User: The target is a bacterial phosphatidylethanolamine-binding protein.

Target sequence: MTIKSPAFEQNQSIPVLYTCEGDDINPSLVFSDIPENTKSLALIMSDPDAPRGTFTHWLIWNISPELTEIEENEWPEGAEQGLNDGGSLGYMGPCPGQGIHHYHFTLYALSKKLDVNSNIKKEGLEREIETCLIEKAELMGLYRRQN

Starting binder: GGKQKIFKYKLIIPGEDKYRTKMFQLKDELKSKGFELRIKYSDDIESFLIYSDNLDLLKIFKEFHEKLKKNN

This is the structural model for those sequences.
């Protein structure tokens, strides 16, 4: 299973458009080689370099296993989003104060759909994922404040 | 499914995370009255990021935050 973005390469810079210095919208994400027994996908975007510990940027689950792409600035029909650590529903883009931060988009293939509340936090979602995880894959992008 | 609205204006208000609850309660109150806006908090830059097509809403948040600071 593979996760990529047409907007940036693995271990390369995330364009400013997808950050707090731009429009703060999600990049396009492309999924490949999803396991045949997958019933849903989940994705967690996180920054482990944040000053108060890992910052959760995006919680999204119940993505159709037949979906091959999340479009730019879009979440797919049927998928659900949780609160990010910035306090909003869905995606919050990179917004580092100092240095180069590493932003991890972790895709999870699950053997069932999740029945969880939209108030779920990263740790709660990870606990649910663990009960039904088939495979995971990761895309990592970099960002440093431009101004 | 859906898309995030791209607002015309953004205001960055430097401030401590301890004001998050009251700032977000103001957002919920304004949204319940039909206003469109978004608020986020960034730990890294220790600031509120407030988005709206309405500059008066941004002024309301700025003034409200100043009042919160005075009461400390």
């Amino acid at each position: 299973m593979t996760i990529k973005s047409p907007a940036f390469e693995q271990n390369q810079s995330i364009p400013v458009l997808y950050t707090c210095e731009g429009d703060d919208i999600n990049p396009s994400l492309v999924f490949s080689d999803i396991p045949e027994n997958t019933k849903s996908l989940a994705l967690i975007m996180s920054d482990p370099d944040a000053p108060r510990g890992t910052f959760t940027h995006w919680l999204i689950w119940n993505i159709s296993p037949e979906l091959t792409e999340i479009e730019e600035n879009e979440w797919p029909e049927g998928a659900e989003q949780g609160l990010n650590d910035g306090g909003s529903l869905g995606y919050m883009g990179p917004c580092p104060g100092q240095g180069i931060h590493h932003y991890h988009f972790t895709l999870y293939a699950l053997s069932k759909k999740l029945d969880v509340n939209s108030n779920i936090k990263k740790e709660g979602l990870e606990r649910e994922i663990e009960t039904c995880l088939i495979e995971k894959a990761e895309l990592m992008g970099l960002y440093r404040r431009q101004n | 499914g859906g898309k995030q609205k791209i607002f015309k204006y953004k205001l960055i208000i430097p401030g401590e995370d301890k004001y998050r609850t009251k700032m977000f309660q103001l957002k919920d109150e304004l949204k319940s009255k039909g206003f469109e806006l978004r608020i986020k908090y960034s730990d890294d830059i220790e600031s509120f990021l407030i988005y709206s097509d309405n500059l008066d809403l941004l002024k309301i948040f700025k003034e409200f935050h100043e009042k919160l600071k005075k009461n400390n």

All structures and binding outcomes here are predicted from modeled complexes, not measured.

Does D44H make this binder a weaker binder of the target?

Reply: Yes, much weaker, by prediction. The binder's loop residue D44 rests against target P51 and P96 and hydrogen-bonds to the G97 backbone. Histidine keeps P96 but trades the others for A50, F55 and C95. Removing the negative charge near target D47 might seem helpful, but the ring probably fits this spot less well. The starting binder remains the working design.

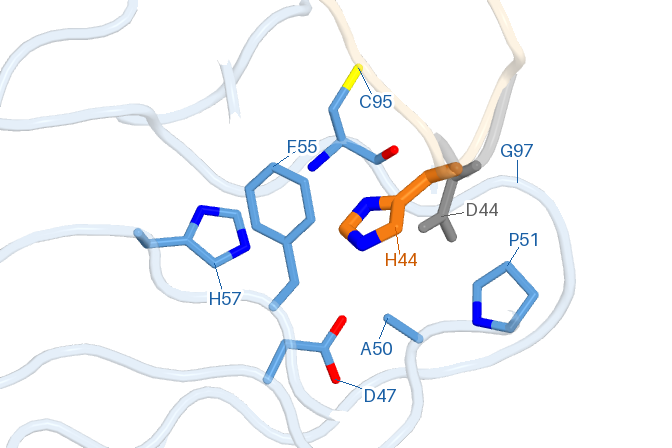
D44H near target D47, P51, F55 and C95, with the old side chain gray, the new one orange and target residues blue. Only one of the repeated predictions is pictured each time, with dashes for its possible hydrogen bonds; a bond that most other predictions lack is treated as absent in the text.

User: Say we engineer D44A, L49I and Y51F into the binder. Gain, loss, or no real change?

Reply: A predicted loss, so all are dropped. Alanine retains only target P96. I49 settles against target C95, while F51 touches target D24 but lacks the hydroxyl that hydrogen-bonded to it. Either position 44 or 51 could account for the loss.

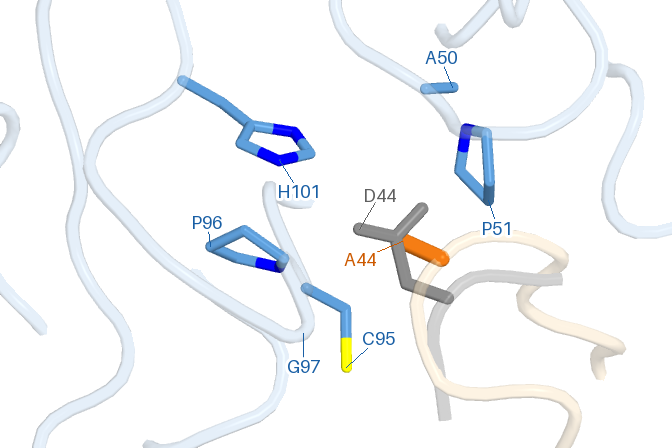
D44A with target P51, P96 and G97.

User: What is your best estimate for I6M, R20Q and Y41F: do they strengthen, weaken or preserve binding?

Reply: They weaken it greatly, by this estimate. M6 still lies against target D23 and I25, and F41 keeps the backbone pairing with target G86. The clearest casualty is R20's hydrogen bond to the target D85 backbone, which the shorter glutamine does not make, though its share of the loss is uncertain.

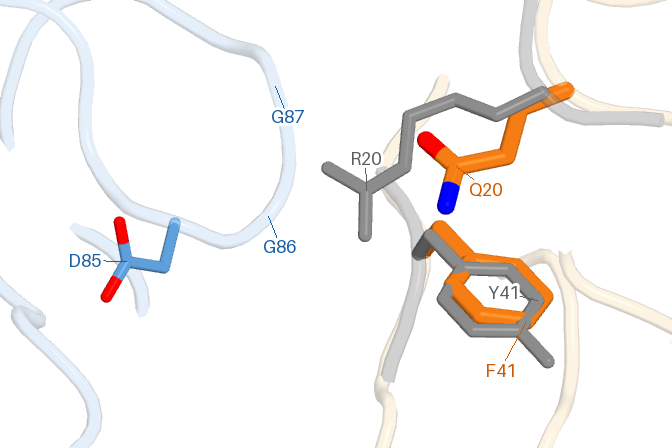
Y41F and R20Q beside target D85, G86 and G87.

User: Imagine a version differing from the working design only by S42A. How does its affinity compare?

Reply: Its predicted affinity is higher. On the binder's second strand, serine only grazes target M92 and C95, whereas alanine packs against C95. A small nonpolar group likely suits these sulfur-containing neighbors better than a hydroxyl. This becomes the working design.

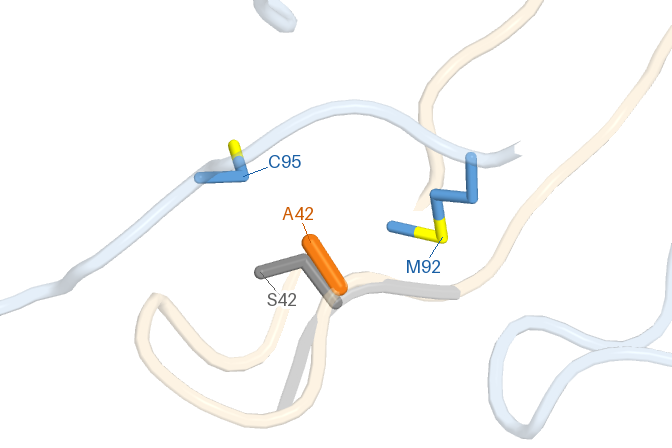
S42A next to target M92 and C95.

User: Does Q4Y weaken binding?

Reply: No, predicted binding is about unchanged. Tyrosine gives up the hydrogen bond to the target D24 backbone, but lies against target N73, W75 and Y91 and hydrogen-bonds to Q81 and Y91. Binder I6 meanwhile loses target I25. Gains and losses seem to cancel, and Q4 stays.

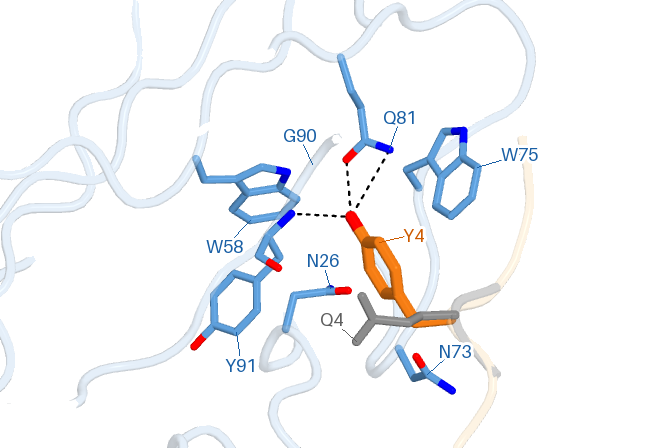
Q4Y among target N73, W75, Q81 and Y91.

User: Say we introduce K3R and D44Q. Gain, loss, or no real change?

Reply: Loss, in the model, and neither is kept. R3 adds salt bridges to target E71 and E74, which looks favorable. The longer Q44 reaches target F55 and C95 but loses the G97 hydrogen bond. Given the earlier replacements of D44, it is the likelier culprit.

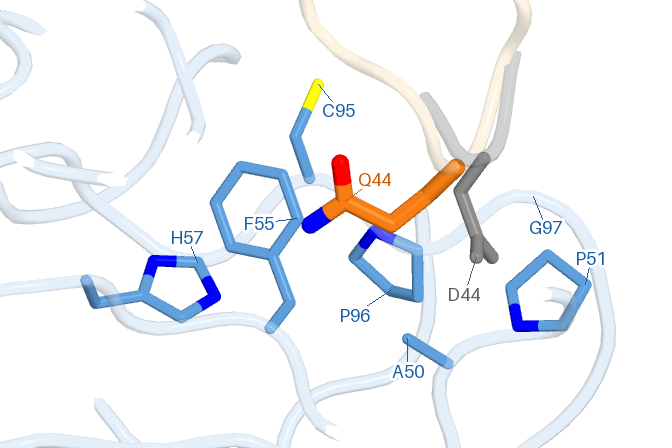
D44Q with target P51, F55, C95, P96 and G97.

User: Would you estimate that K3R, K40Y and D43P strengthen, weaken or preserve binding?

Reply: They strengthen it, by this estimate. On the second strand, Y40 replaces lysine's salt bridge to target D24 with a hydrogen bond and packs against D24, G86 and M92. Binder R38 now supplies a salt bridge to D24. P43 touches target R52 as well as F55, and R3 stays against target E74. No mutation can be credited alone, and all enter the working design.

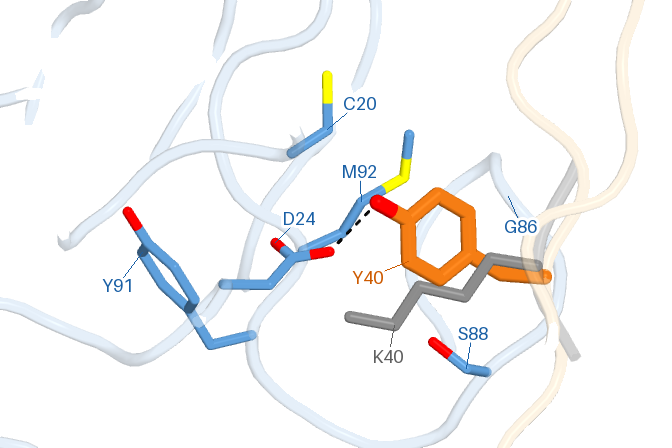
K40Y with target D24, G86, S88 and M92.

User: Imagine the working design with G1A, R20Y and D44N. How does its affinity compare?

Reply: Far lower, as modeled. A1 picks up target E74, but Y20 loses the hydrogen bond to the target D85 backbone, and N44 loses target P51. Asparagine is nearly aspartate's shape, so charge may matter at 44, although Y20 could equally explain the drop.

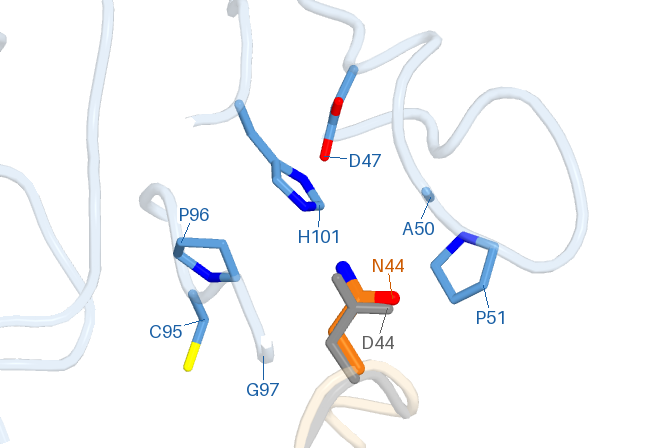
D44N near target D47, P51 and P96.

User: Do G1R, G2M and R20K make the binder weaker?

Reply: Yes, it is predicted to be weaker. R1 only brushes the target, and M2 keeps its backbone bond to target W75 while adding packing there. K20 stays positive yet loses target D85, hinting that arginine's reach and hydrogen-bonding group matter beyond charge. The working design stands.

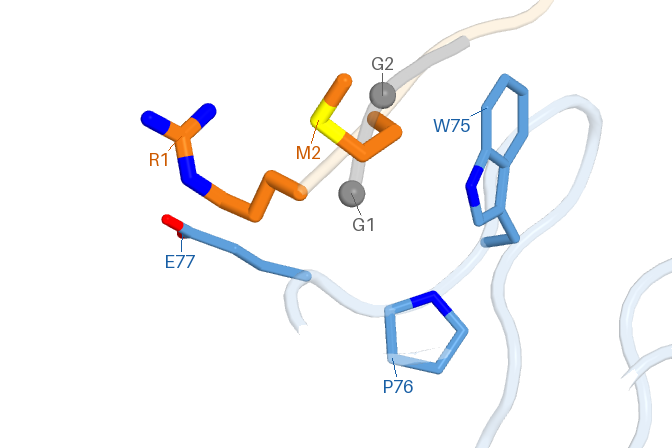
G2M and G1R beside target W75, P76 and E77.

User: Say we make R3H, F24L and Y40A. Gain, loss, or no real change?

Reply: A large predicted loss. H3 shifts from target E74 to N73, L24 scarcely reaches target G87, and A40 lets go of target D24. Binder R38 and Y51 also lose contacts with D24. The thinner network around that aspartate is a plausible cause, though not an isolated one.

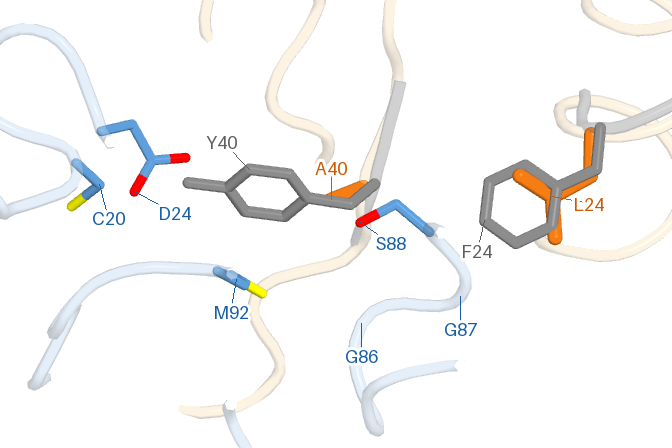
Y40A and F24L with target D24, G86, G87 and M92.

User: What is your estimate for Y40I, A42W and D44Y: stronger, weaker or preserved binding?

Reply: Much weaker, by this estimate. I40 keeps only target M92. W42 spreads over target C20 and M92 through C95, and Y44 moves from target P96 toward A50 and F55. Binder D17 and P43 both lose target R52, suggesting that the added bulk displaces the binder.

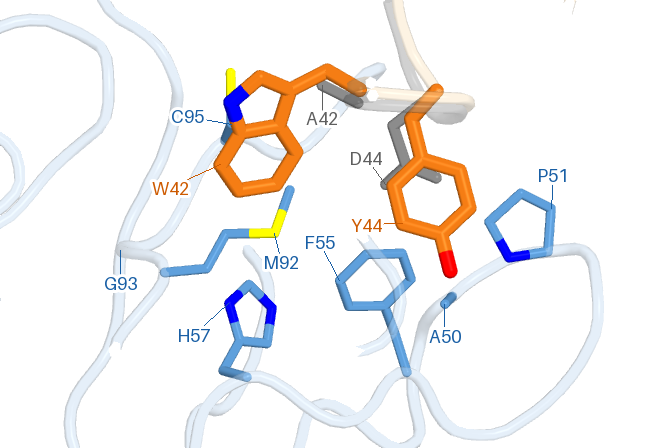
D44Y and A42W with target A50, P51, F55, M92 and C95.

User: Imagine a version differing only by Y9H and L49V. How does its affinity compare?

Reply: It is higher, by prediction, and both join the working design. Neither new strand residue touches the target steadily, and L49 only skimmed target C20. Elsewhere, binder Q4 and I6 gain target I25 and D23 respectively, while I45 loses target R145. The contacts do not really explain this gain.

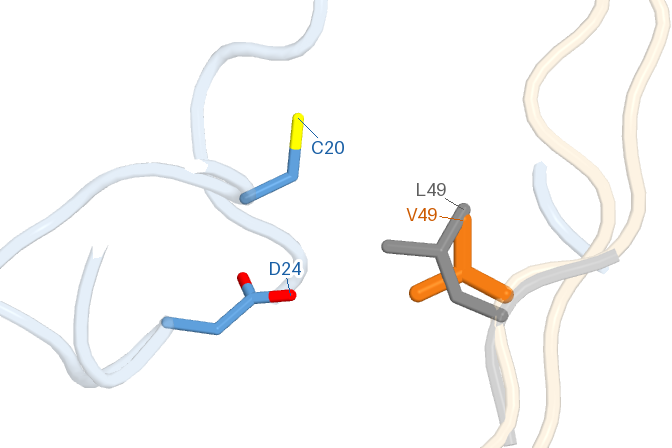
L49V near target C20 and D24.

User: Do G1V, F24Q and D44Y weaken binding?

Reply: Yes, sharply, in the model. V1 rests on target E74 and P76, and Q24 swaps aromatic packing on target G87 for a hydrogen bond to its backbone. Y44 keeps target P51 and P96 and adds A50 and H101. Blame is uncertain, but replacing D44 again accompanies a loss.

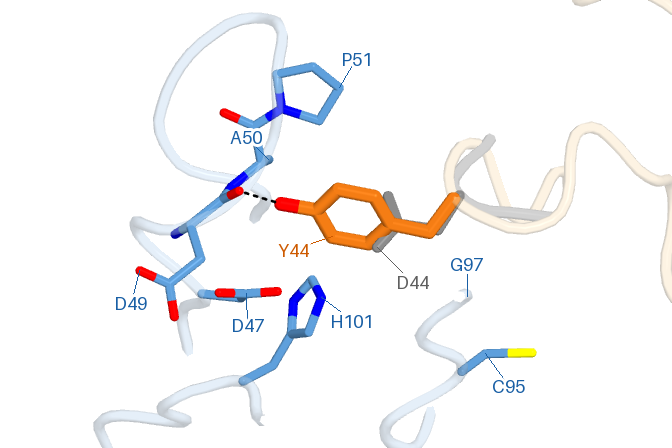
D44Y with target D47, A50, P51 and H101.

User: Say we engineer in D17E and I39M. Gain, loss, or no real change?

Reply: No real change is predicted. On the first helix, E17 preserves the salt bridge to target R52, so either acid seems to serve. M39, like isoleucine, hardly meets the target around S88. Neither is carried forward.

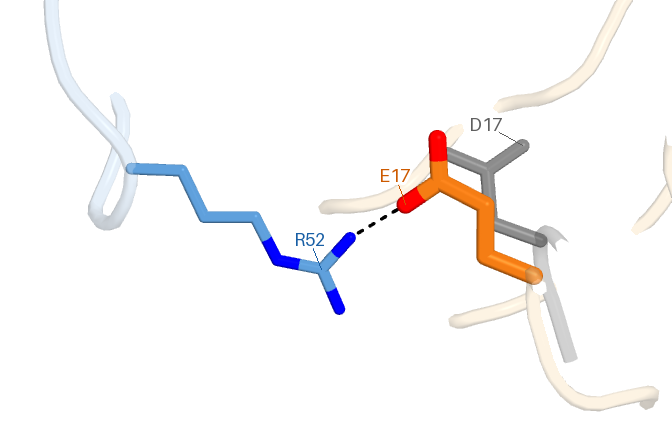
D17E opposite target R52.

User: By your estimate, does G1R alone strengthen, weaken or preserve binding?

Reply: It preserves it, by this estimate. Where glycine made only glancing contact, arginine packs against target E74 and P76 and forms a salt bridge with E74. A flexible chain end may gain little from such pairing. G1 stays, and the earlier loss involving G1R more likely came from G2M or R20K.

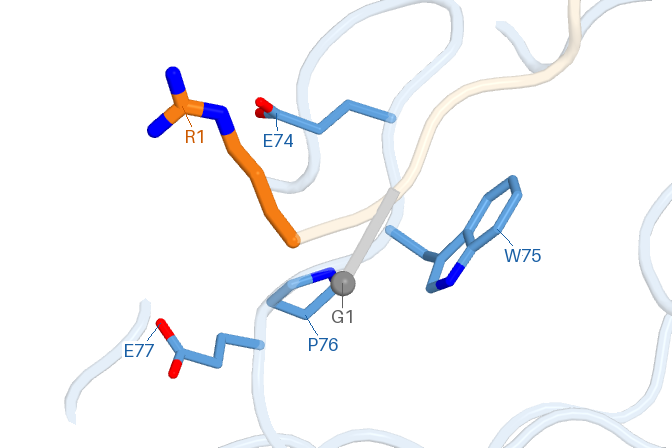
G1R with target E74, W75, P76 and E77.

User: Imagine the working design with G1Y and I45E. How does its affinity compare?

Reply: The expected affinity is far lower. Y1 touches target E74 and P76, as the tolerated arginine did. In the loop, E45 keeps target C95 and gains a salt bridge to target R145. Placing a charge against C95 may cost more than that bridge returns, but the mutations are not separated.

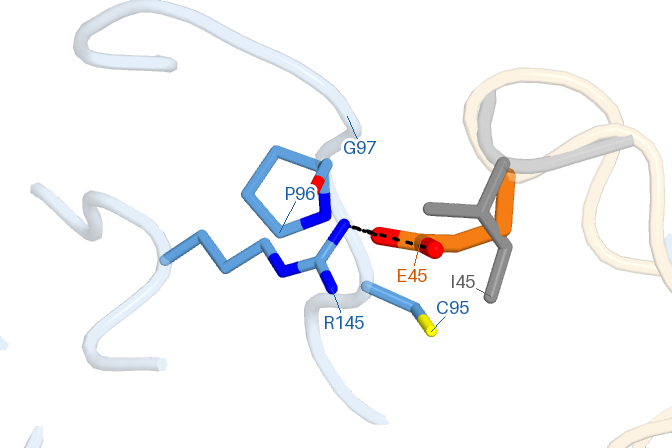
I45E with target C95, P96 and R145.

User: Do Q4M, Y40L and A42P make the binder weaker?

Reply: Yes, far weaker, as computed. M4 loses target I25, and L40 has only fleeting contacts where tyrosine held target D24. P42 touches target M92 and C95, but proline lacks a backbone NH and may distort the strand. The link from binder D17 to target R52 and that from R20 to target D85 also vanish.

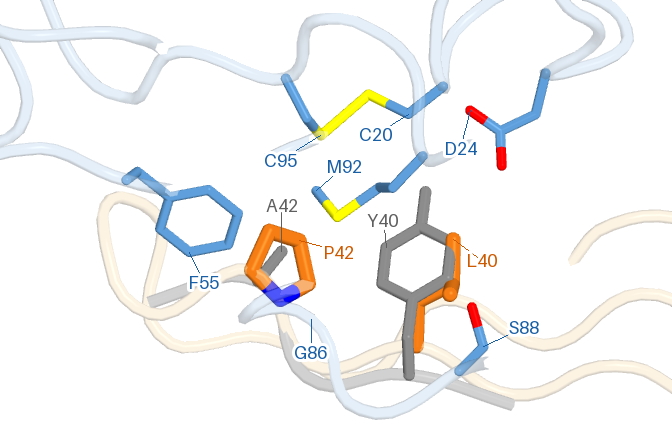
Y40L and A42P with target D24, G86, M92 and C95.

User: Say we make only Y41I. Gain, loss, or no real change?

Reply: A large loss, by prediction. The backbone pairing with target G86 survives, yet binder R20 loses target D85 and I45 loses target C95. Tyrosine may therefore help hold its neighbors in place. Phenylalanine here also came with a loss, though alongside other mutations.

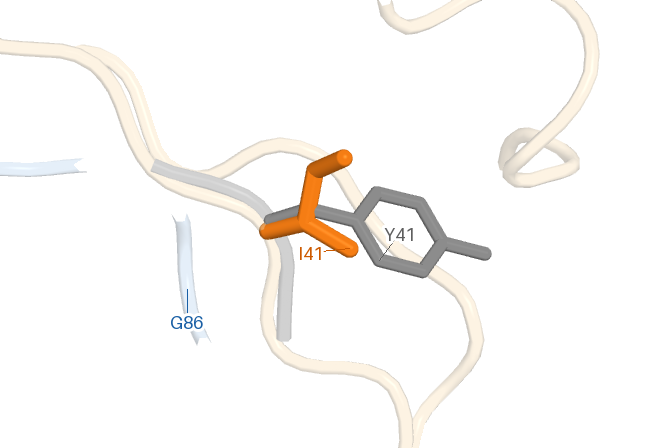
Y41I beside target G86.

User: What is your best estimate for A42F: does it strengthen, weaken or preserve binding?

Reply: It weakens it greatly, by this estimate. Phenylalanine adds target M92 to alanine's contact with C95, but binder R38 loses its backbone hydrogen bond and packing with target D24, and other neighbors rearrange. As with tryptophan, the ring is probably too large for this site. A42 stays.

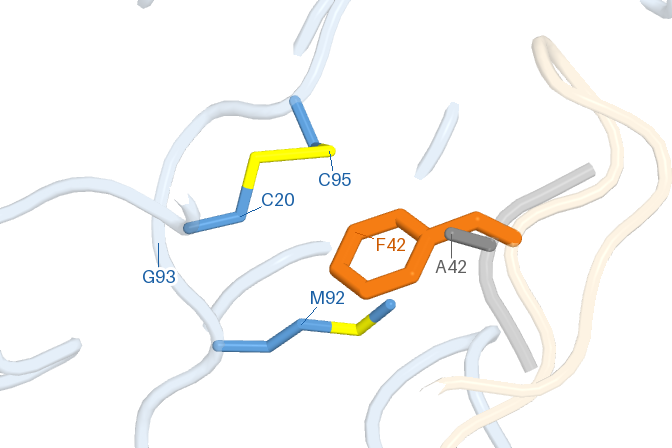
A42F with target C20, M92 and C95.

User: Which design is best overall, and what does this target want from a binder?

Reply: The best carries K3R, Y9H, K40Y, S42A, D43P and L49V. It is predicted to bind far better than the starting binder, with a confidently modeled interface.

Final binder: GGRQKIFKHKLIIPGEDKYRTKMFQLKDELKSKGFELRIYYAPDIESFVIYSDNLDLLKIFKEFHEKLKKNN

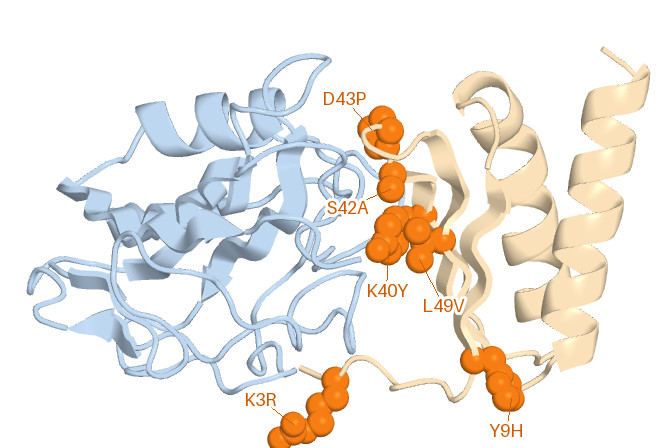
The final complex, with the target pale blue, the binder pale orange and side chains that differ from the start as orange spheres.

The predictions favor an interface built on the binder's second strand and the loop after it. R38, Y40 and Y51 surround target D24 with hydrogen bonds and a positive charge. Position 41 pairs its backbone with target G86 and prefers tyrosine, while 42 needs a small nonpolar side chain against target C95. P43 meets target R52 and F55, and hydrophobic I45 meets C95. Aspartate is favored at 44, against target P51 and P96, despite the nearby target D47: every design replacing it is predicted to be worse.

Around that core, the predictions favor an acid at 17 for target R52, arginine at 20 for the target D85 backbone, and phenylalanine at 24 over target G87, though these preferences come from combined mutations. R3 faces the acidic target E71 and E74, and H9 with V49 seems to help indirectly.

The predictions disfavor bulk or proline at 42, aliphatic residues at 40, isoleucine at 41 and probably a charge at 45. Extra contacts from positions 1 and 4 bring no predicted gain, so preserving the fit of the strand and loop appears to matter more than adding contacts.